Scientist: The target is TsaE from Bacillota, a protein of tRNA threonylcarbamoyladenosine biosynthesis. The site spans helical surface and neighbouring loops, and the binder is a nanobody.

The target sequence is: MNKLVIKNEQETKEFGLKLADRLRPGSLVALIGDLGTGKTALTKYIAQGLGIQEAITSPTFTIVQEYHQGRLPLYHFDVYRVSDPDELFEIGYEEYFFGQGVSVVEWADLILELLPEEAIVIRIAYGSQEGERIYDIEGLEAAE

The starting nanobody is: EVQLVESGGGLVQAGGSLRLSCVASGIDFDFYYMAWYRQPPGNERDWVATITDDNIYYADSVKGRFTVSRDNAKNTLYLQMNSLEPEDTATYYCWDIYRDIWGQGTLVTVSS

Here is the predicted structure of the unmutated complex.
Amino acid sequence: MNKLVIKNEQETKEFGLKLADRLRPGSLVALIGDLGTGKTALTKYIAQGLGIQEAITSPTFTIVQEYHQGRLPLYHFDVYRVSDPDELFEIGYEEYFFGQGVSVVEWADLILELLPEEAIVIRIAYGSQEGERIYDIEGLEAAE
Amino acid sequence: EVQLVESGGGLVQAGGSLRLSCVASGIDFDFYYMAWYRQPPGNERDWVATITDDNIYYADSVKGRFTVSRDNAKNTLYLQMNSLEPEDTATYYCWDIYRDIWGQGTLVTVSS
């Protein structure tokens, strides 16, 4: 869909809060980008928009961390270490991706074939200026 | 500096009503995301309601009984609580989600 220039952390926060307001039971947000591009920071702001007050850290070893304190459950995935889709089946990923909460999946390009068709896909790249990011967004129509 | 101050709590009998206020100072409400939480005695904080630019969301336990509104001219967020039950007893907090700022809380006690 759209490329969006995110100039600084305040704009990341604003985007994350607005995105959270569009999420419904079963929504999935797929975050794709290199280390340090801000996937976890965006996840933090999405979580805040859902009303989750706990600190958000990437669950690189445990694959998924659940948060239940907001208006919808948040299922935060980090699939960086997943080498075989069977690891996701063992944790019951389908209950998260197709359940009643919101899934935010870091490193989602590693498991694209497992994502729901209606997933919101955000590809995050560095921009040309310090602190700047470019978001390439699919699956989210611009009510911007 | 931005501050949030809750007021309007107190003792009320079951079936009664209270209106809580959360007054924000040091900001204009041109863009904000706000929430009400409550902490029952000896328990964790529970989400009650969220108001955004576009939507208002309520926890299932309060739907139909609680109403959130705001008055931007007064920088005030309201929580109208009707048909109160003892289970609603808690300290109620407002949260400015955008700024990550909490108020000090106001105690609501509902007697049977």

What does the site offer?

Colleague: Its helices present Q10, K13, E14, L17, K18, D21, Q48 and G49, and its loops add R24, G51, Q53, Q69, G70 and R71. It is mostly polar, with L17 as a hydrophobic spot. Numbering is sequential along each chain, not an antibody scheme. Every structure and binding outcome here is a computational prediction rather than a measurement.

Scientist: Call the best design so far the parent sequence. How does the nanobody swap Y98→L, in CDR3, compare with it?

Colleague: It comes out behind in the prediction. Y98 hydrogen-bonds to the target's Q10 and E14, bonds through its backbone to K13, and rests against K13, E14 and L17. The variant cannot be placed reliably. Leucine is hydrophobic but has neither ring nor hydroxyl, so it probably suits this mixed patch less well.

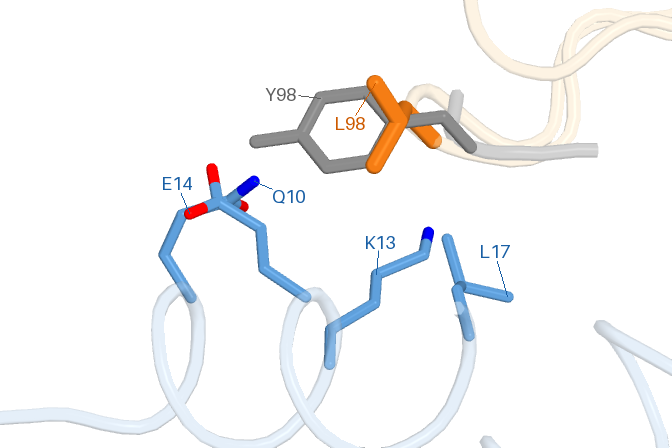
Y98→L beside target Q10, K13, E14 and L17, with the old side chain gray, the new one orange and target residues blue. Dashes in these pictures mark polar contacts in a single prediction; some don't hold up in repeat predictions, and the text doesn't count them.

Scientist: What about F31→L + I56→L + Y98→L, one swap in each CDR?

Colleague: This design also comes out behind, with no dependable binding pose. The nanobody's F31 and I56 have no lasting target contact to begin with, and leucines there apparently do not make up for losing the tyrosine.

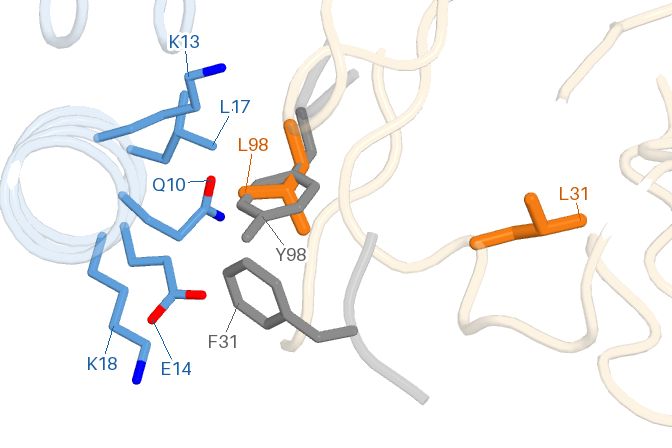
Y98→L and F31→L with target Q10, K13, E14, L17 and K18.

Scientist: And Y57→K + Y98→L?

Colleague: The prediction puts it far behind. In CDR2, Y57 hydrogen-bonds to the side chain and backbone of the target's D21 and lies against D21 and R71. Lysine could pair with an aspartate, but it gives up the ring and may bring positive charge near R71. The variant's placement is too uncertain to confirm that.

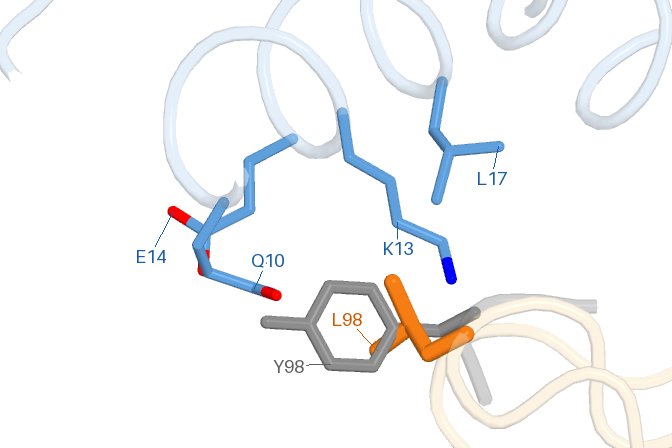
Y98→L shown against target Q10, K13, E14 and L17.

Scientist: What does I97→G do in CDR3?

Colleague: It comes out far behind. I97 leans on the target's Q48, and the glycine variant finds no settled pose. Glycine removes the side chain and frees the backbone, either of which might be costly with these neighbouring residues.

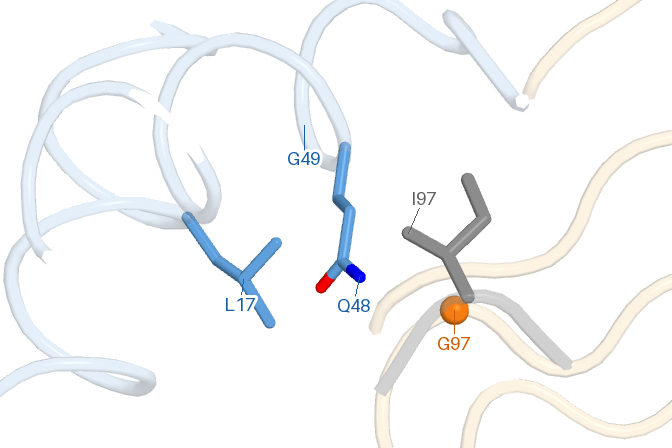
I97→G laid onto the parent's pose, near target L17, Q48 and G49.

Scientist: How does N55→R + I97→H fare?

Colleague: Far behind in the prediction, and without a trustworthy pose. N55 in CDR2 touches and hydrogen-bonds to the target's D21. Arginine offers a complementary charge but may be too long, while histidine puts a polar ring where isoleucine meets the target's Q48. Their effects cannot be separated.

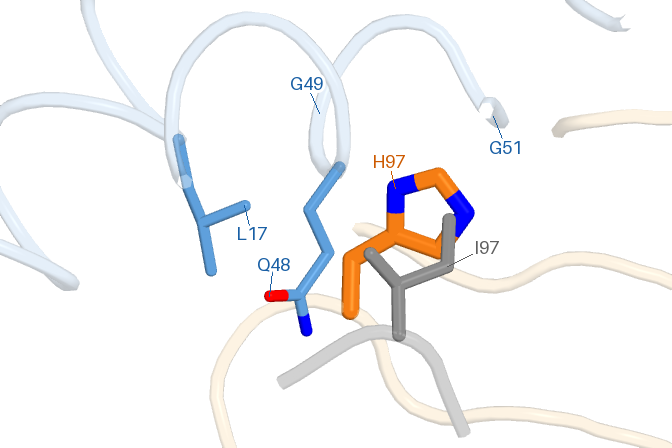
I97→H among target L17, Q48, G49 and G51.

Scientist: What happens with D100→N, in CDR3?

Colleague: It comes out ahead and becomes the parent sequence. Aspartate and asparagine both only graze the target's Q48, so the contacts do not explain the gain. The swap keeps the shape and removes a negative charge, which might be favourable at the interface's edge.

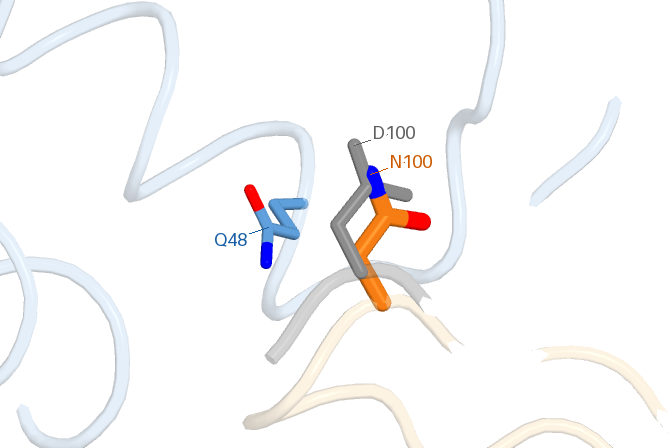
D100→N next to target Q48.

Scientist: With N100 carried forward, what about D54→G + N55→R + Y98→Q?

Colleague: That design falls far behind, and its position on the target is unresolved. Glycine removes a CDR2 charge close to the target's similarly charged D21. However, the other swaps replace N55, which bonds to D21, and Y98, which reaches the target's Q10 and E14. Any relief is presumably outweighed.

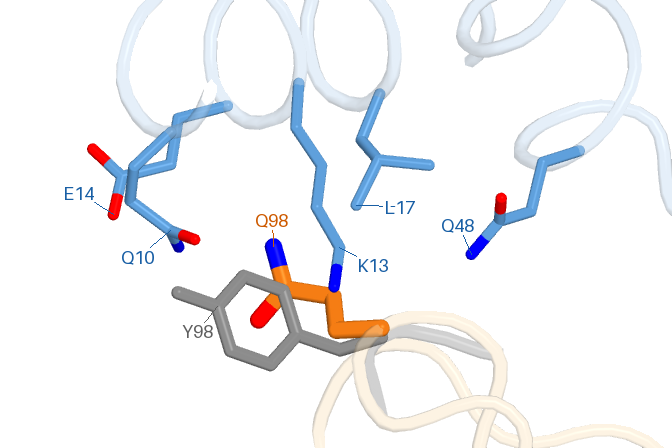
Y98→Q overlaid on the parent's pose, with target Q10, K13, E14, L17 and Q48.

Scientist: And D54→T alone?

Colleague: It comes out behind. Locally it looks attractive, since threonine trades the like-charge encounter with the target's D21 for a hydrogen bond. But the nanobody's D53 now sits near D21, and its W95 loses contact with the target's Q53. The repulsion may simply have passed to a neighbour.

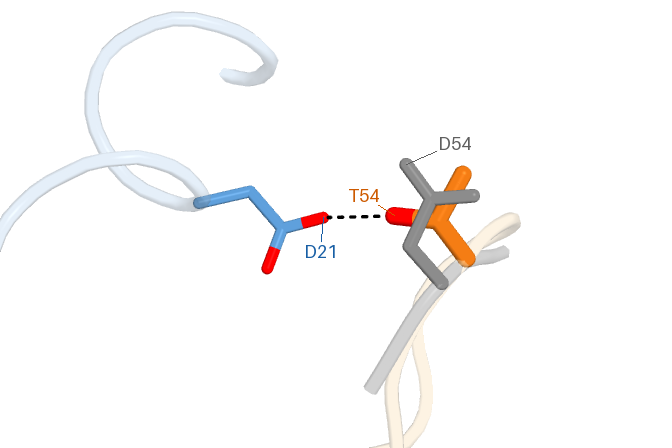
D54→T beside target D21.

Scientist: Where does N55→H + Y98→R land?

Colleague: Far behind the parent sequence, with no convincing pose. Histidine replaces the small amide bonded to the target's D21. Arginine could in principle pair with the target's E14, but it would also approach K13, and it may cover L17 less well than tyrosine does. Either swap could be responsible.

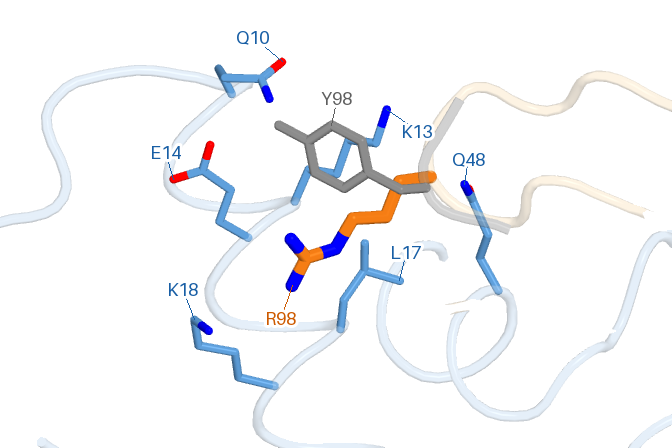
Y98→R laid onto the parent's pose, near target Q10, K13, E14, L17 and K18.

Scientist: What about Y33→D + Y57→W + W95→Y?

Colleague: In the prediction it comes out far behind. In the parent, Y33 of CDR1 covers the target's L17, Y57 engages D21 and R71, and W95 of CDR3 lies across G51 and Q53. No reliable arrangement emerges afterwards. A charge beside leucine seems unfavourable, but with all these rings changed together, no single swap takes the blame.

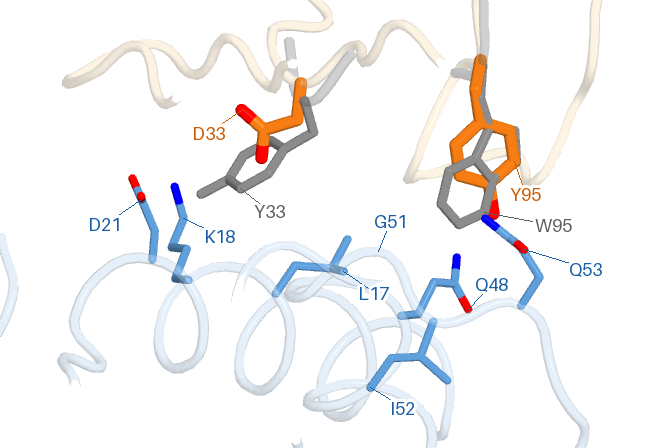
Y33→D and W95→Y overlaid on the parent's pose, with target L17, D21, Q48, G51 and Q53.

Scientist: How about Y33→S by itself?

Colleague: It too ends up far behind, and cannot be positioned with confidence. Serine keeps a hydroxyl but loses the ring that meets the target's L17. That suggests this position needs nonpolar bulk more than a polar group.

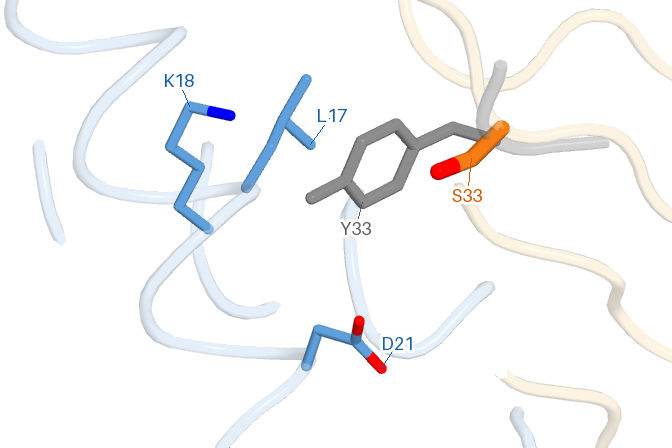
Y33→S laid onto the parent's pose, beside target L17, K18 and D21.

Scientist: What does D54→T + Y57→W give?

Colleague: This pair comes out ahead, and both swaps enter the parent sequence. W57 loses tyrosine's bond to the backbone of the target's D21, but still bonds to its side chain and now lies against R24 as well as R71. T54 only brushes D21. Elsewhere, the nanobody's Y37 gains packing with G51 and its W95 with Q48, although its D53 approaches D21. Since T54 alone falls behind, tryptophan makes the difference in this pairing, perhaps because its broad ring suits the arginines.

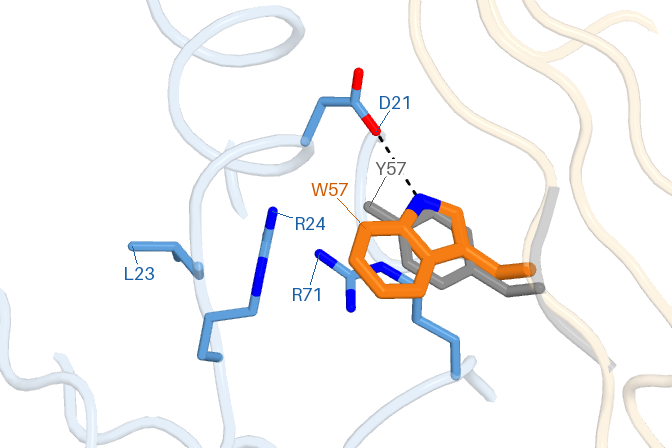
Y57→W with target D21, L23, R24 and R71.

Scientist: From there, how does Y33→L + I56→L + I97→G do?

Colleague: It comes out ahead in the prediction, so all three are carried forward. L33 sits against the target's G49 instead of L17, and the nanobody's Y32 takes over L17. G97 gives up side-chain packing on the target's Q48 but keeps the backbone hydrogen bond. Position 56 still makes no consistent contact. The nanobody's T54 now bonds to D21 and its D53 is no longer close, while its Y37 loses packing on G51 and Q53. Glycine alone is far behind in the starting sequence, so its effect depends on context. Perhaps L33 and G97 let the loops settle together, but no design isolates that.

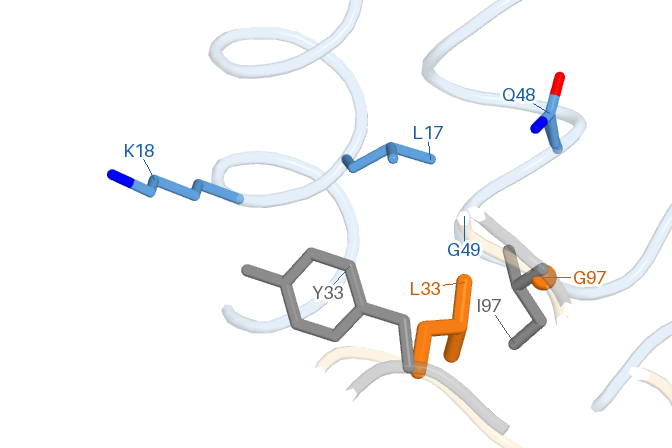
I97→G and Y33→L near target L17, K18, Q48 and G49.

Scientist: And W57→Y + W95→Y + Y98→N?

Colleague: Far behind, with no clear pose. Each swap shrinks an aromatic contact with the target: W57 now lies on D21 and R71, W95 on Q48, G51 and Q53, and Y98 on K13 and L17. Asparagine is probably also too short to reproduce tyrosine's bonds to Q10 and E14.

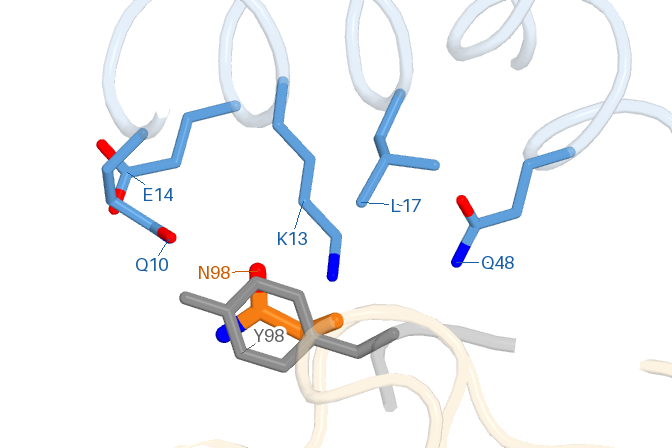
Y98→N with target Q10, K13, E14, L17 and Q48.

Scientist: What about W57→Y + N100→D, restoring two starting residues?

Colleague: The prediction places it behind. Y57 hydrogen-bonds to the target's D21, backbone included, and still meets R71, whereas W57 packs against both. Position 100 skims the target's Q48 and Q53 either way. Added hydrogen bonds thus do not guarantee a better design, though the cost could lie in the smaller ring, the restored charge or both.

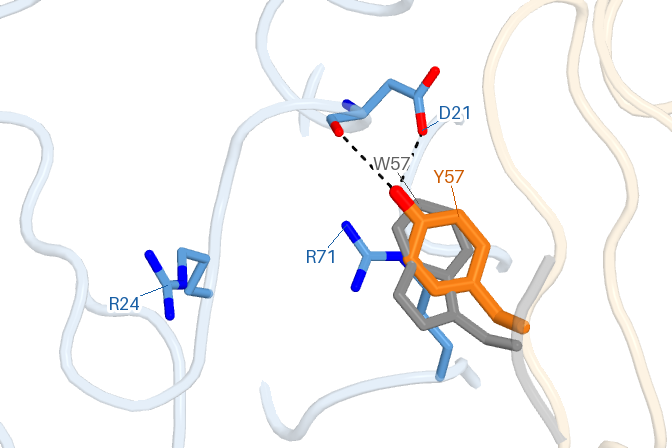
W57→Y beside target D21, R24 and R71.

Scientist: How does W95→T + G97→M compare?

Colleague: It comes out far behind. Threonine makes no sustained contact where tryptophan spans the target's Q48, G51 and Q53, while M97 retains the backbone bond to Q48. In CDR1, Y32 loses its packing on L17 and L33 on G49. New hydrogen bonds, from the nanobody's W57 to D21 and its Y98 backbone to Q48, do not compensate. Moving bulk along CDR3 may unseat the neighbouring loop.

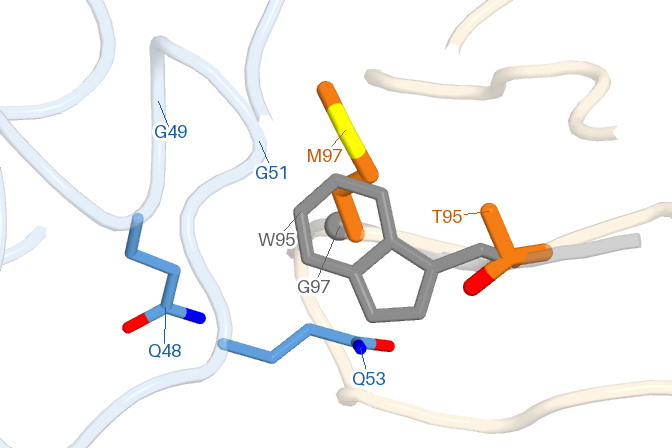
G97→M and W95→T with target Q48, G49, G51 and Q53.

Scientist: What happens with Y32→F + G97→H + R99→N?

Colleague: This one is far behind as well, and its pose is uncertain. Y32 rests on the target's L17 and K18 and hydrogen-bonds to the K18 backbone, and phenylalanine has no hydroxyl to offer. Histidine may crowd the approach to the target's Q48, while R99 has only a glancing contact with K13 to lose. The individual costs remain unknown.

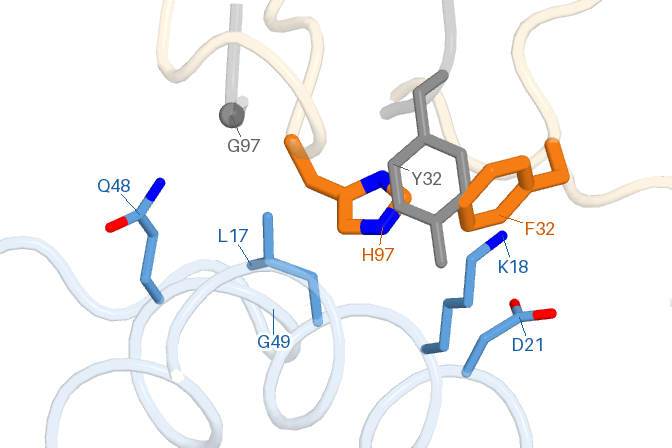
G97→H and Y32→F among target L17, K18, D21, Q48 and G49.

Scientist: And Y98→D + R99→I?

Colleague: It comes out far behind in the prediction. D98 keeps the backbone bond to the target's K13 but loses the bonds to Q10 and E14 and the packing on K13 and L17. I99, like arginine, hardly reaches K13. The nanobody's Y32 gains a bond to the target's D21, while its N55 loses one to that residue's backbone. Losing tyrosine looks the likelier cause, though it is not isolated here.

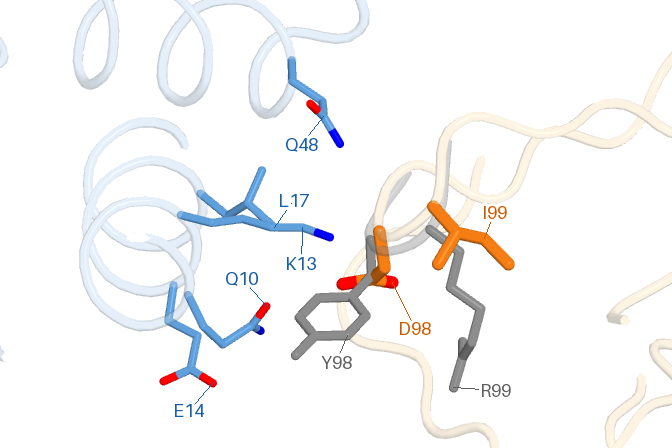
Y98→D and R99→I near target Q10, K13, E14, L17 and Q48.

Scientist: Which design is best overall?

Colleague: The one carrying Y33→L + D54→T + I56→L + Y57→W + I97→G + D100→N. It comes out far ahead of the start, with a confidently predicted interface.

Its sequence is: EVQLVESGGGLVQAGGSLRLSCVASGIDFDFYLMAWYRQPPGNERDWVATITDTNLWYADSVKGRFTVSRDNAKNTLYLQMNSLEPEDTATYYCWDGYRNIWGQGTLVTVSS

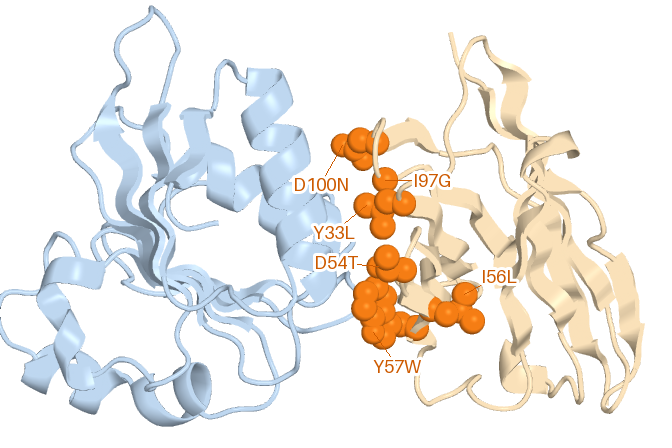
The whole final complex, with the target pale blue, the nanobody pale orange and side chains that differ from the start as orange spheres.

Scientist: So what does this target want from a binder?

Colleague: The predictions favour aromatic side chains spread across the site. The nanobody's Y98 offers a ring to the target's K13 and L17 and a hydroxyl to Q10 and E14. Its W95 spans Q48, G51 and Q53, its W57 covers D21 and R71, and its Y32 meets L17 and K18. The framework takes part too, with Y37 bonding to G51 and Q53, W47 against G70 and R71, and W102 against Q53.

Around the target's D21, they favour the binder's small, neutral hydrogen-bonding residues T52, T54 and N55, although T54 comes out ahead only alongside W57. They also prefer asparagine to aspartate at binder position 100, and support L33, L56 and G97 as a set.

They argue against replacing Y98 or making position 33 small and polar. Designs that shrink W95 or enlarge N55 also fall behind, though always with other swaps present. Above all, avoid judging a swap by one new hydrogen bond, because its predicted value depends on the residues around it.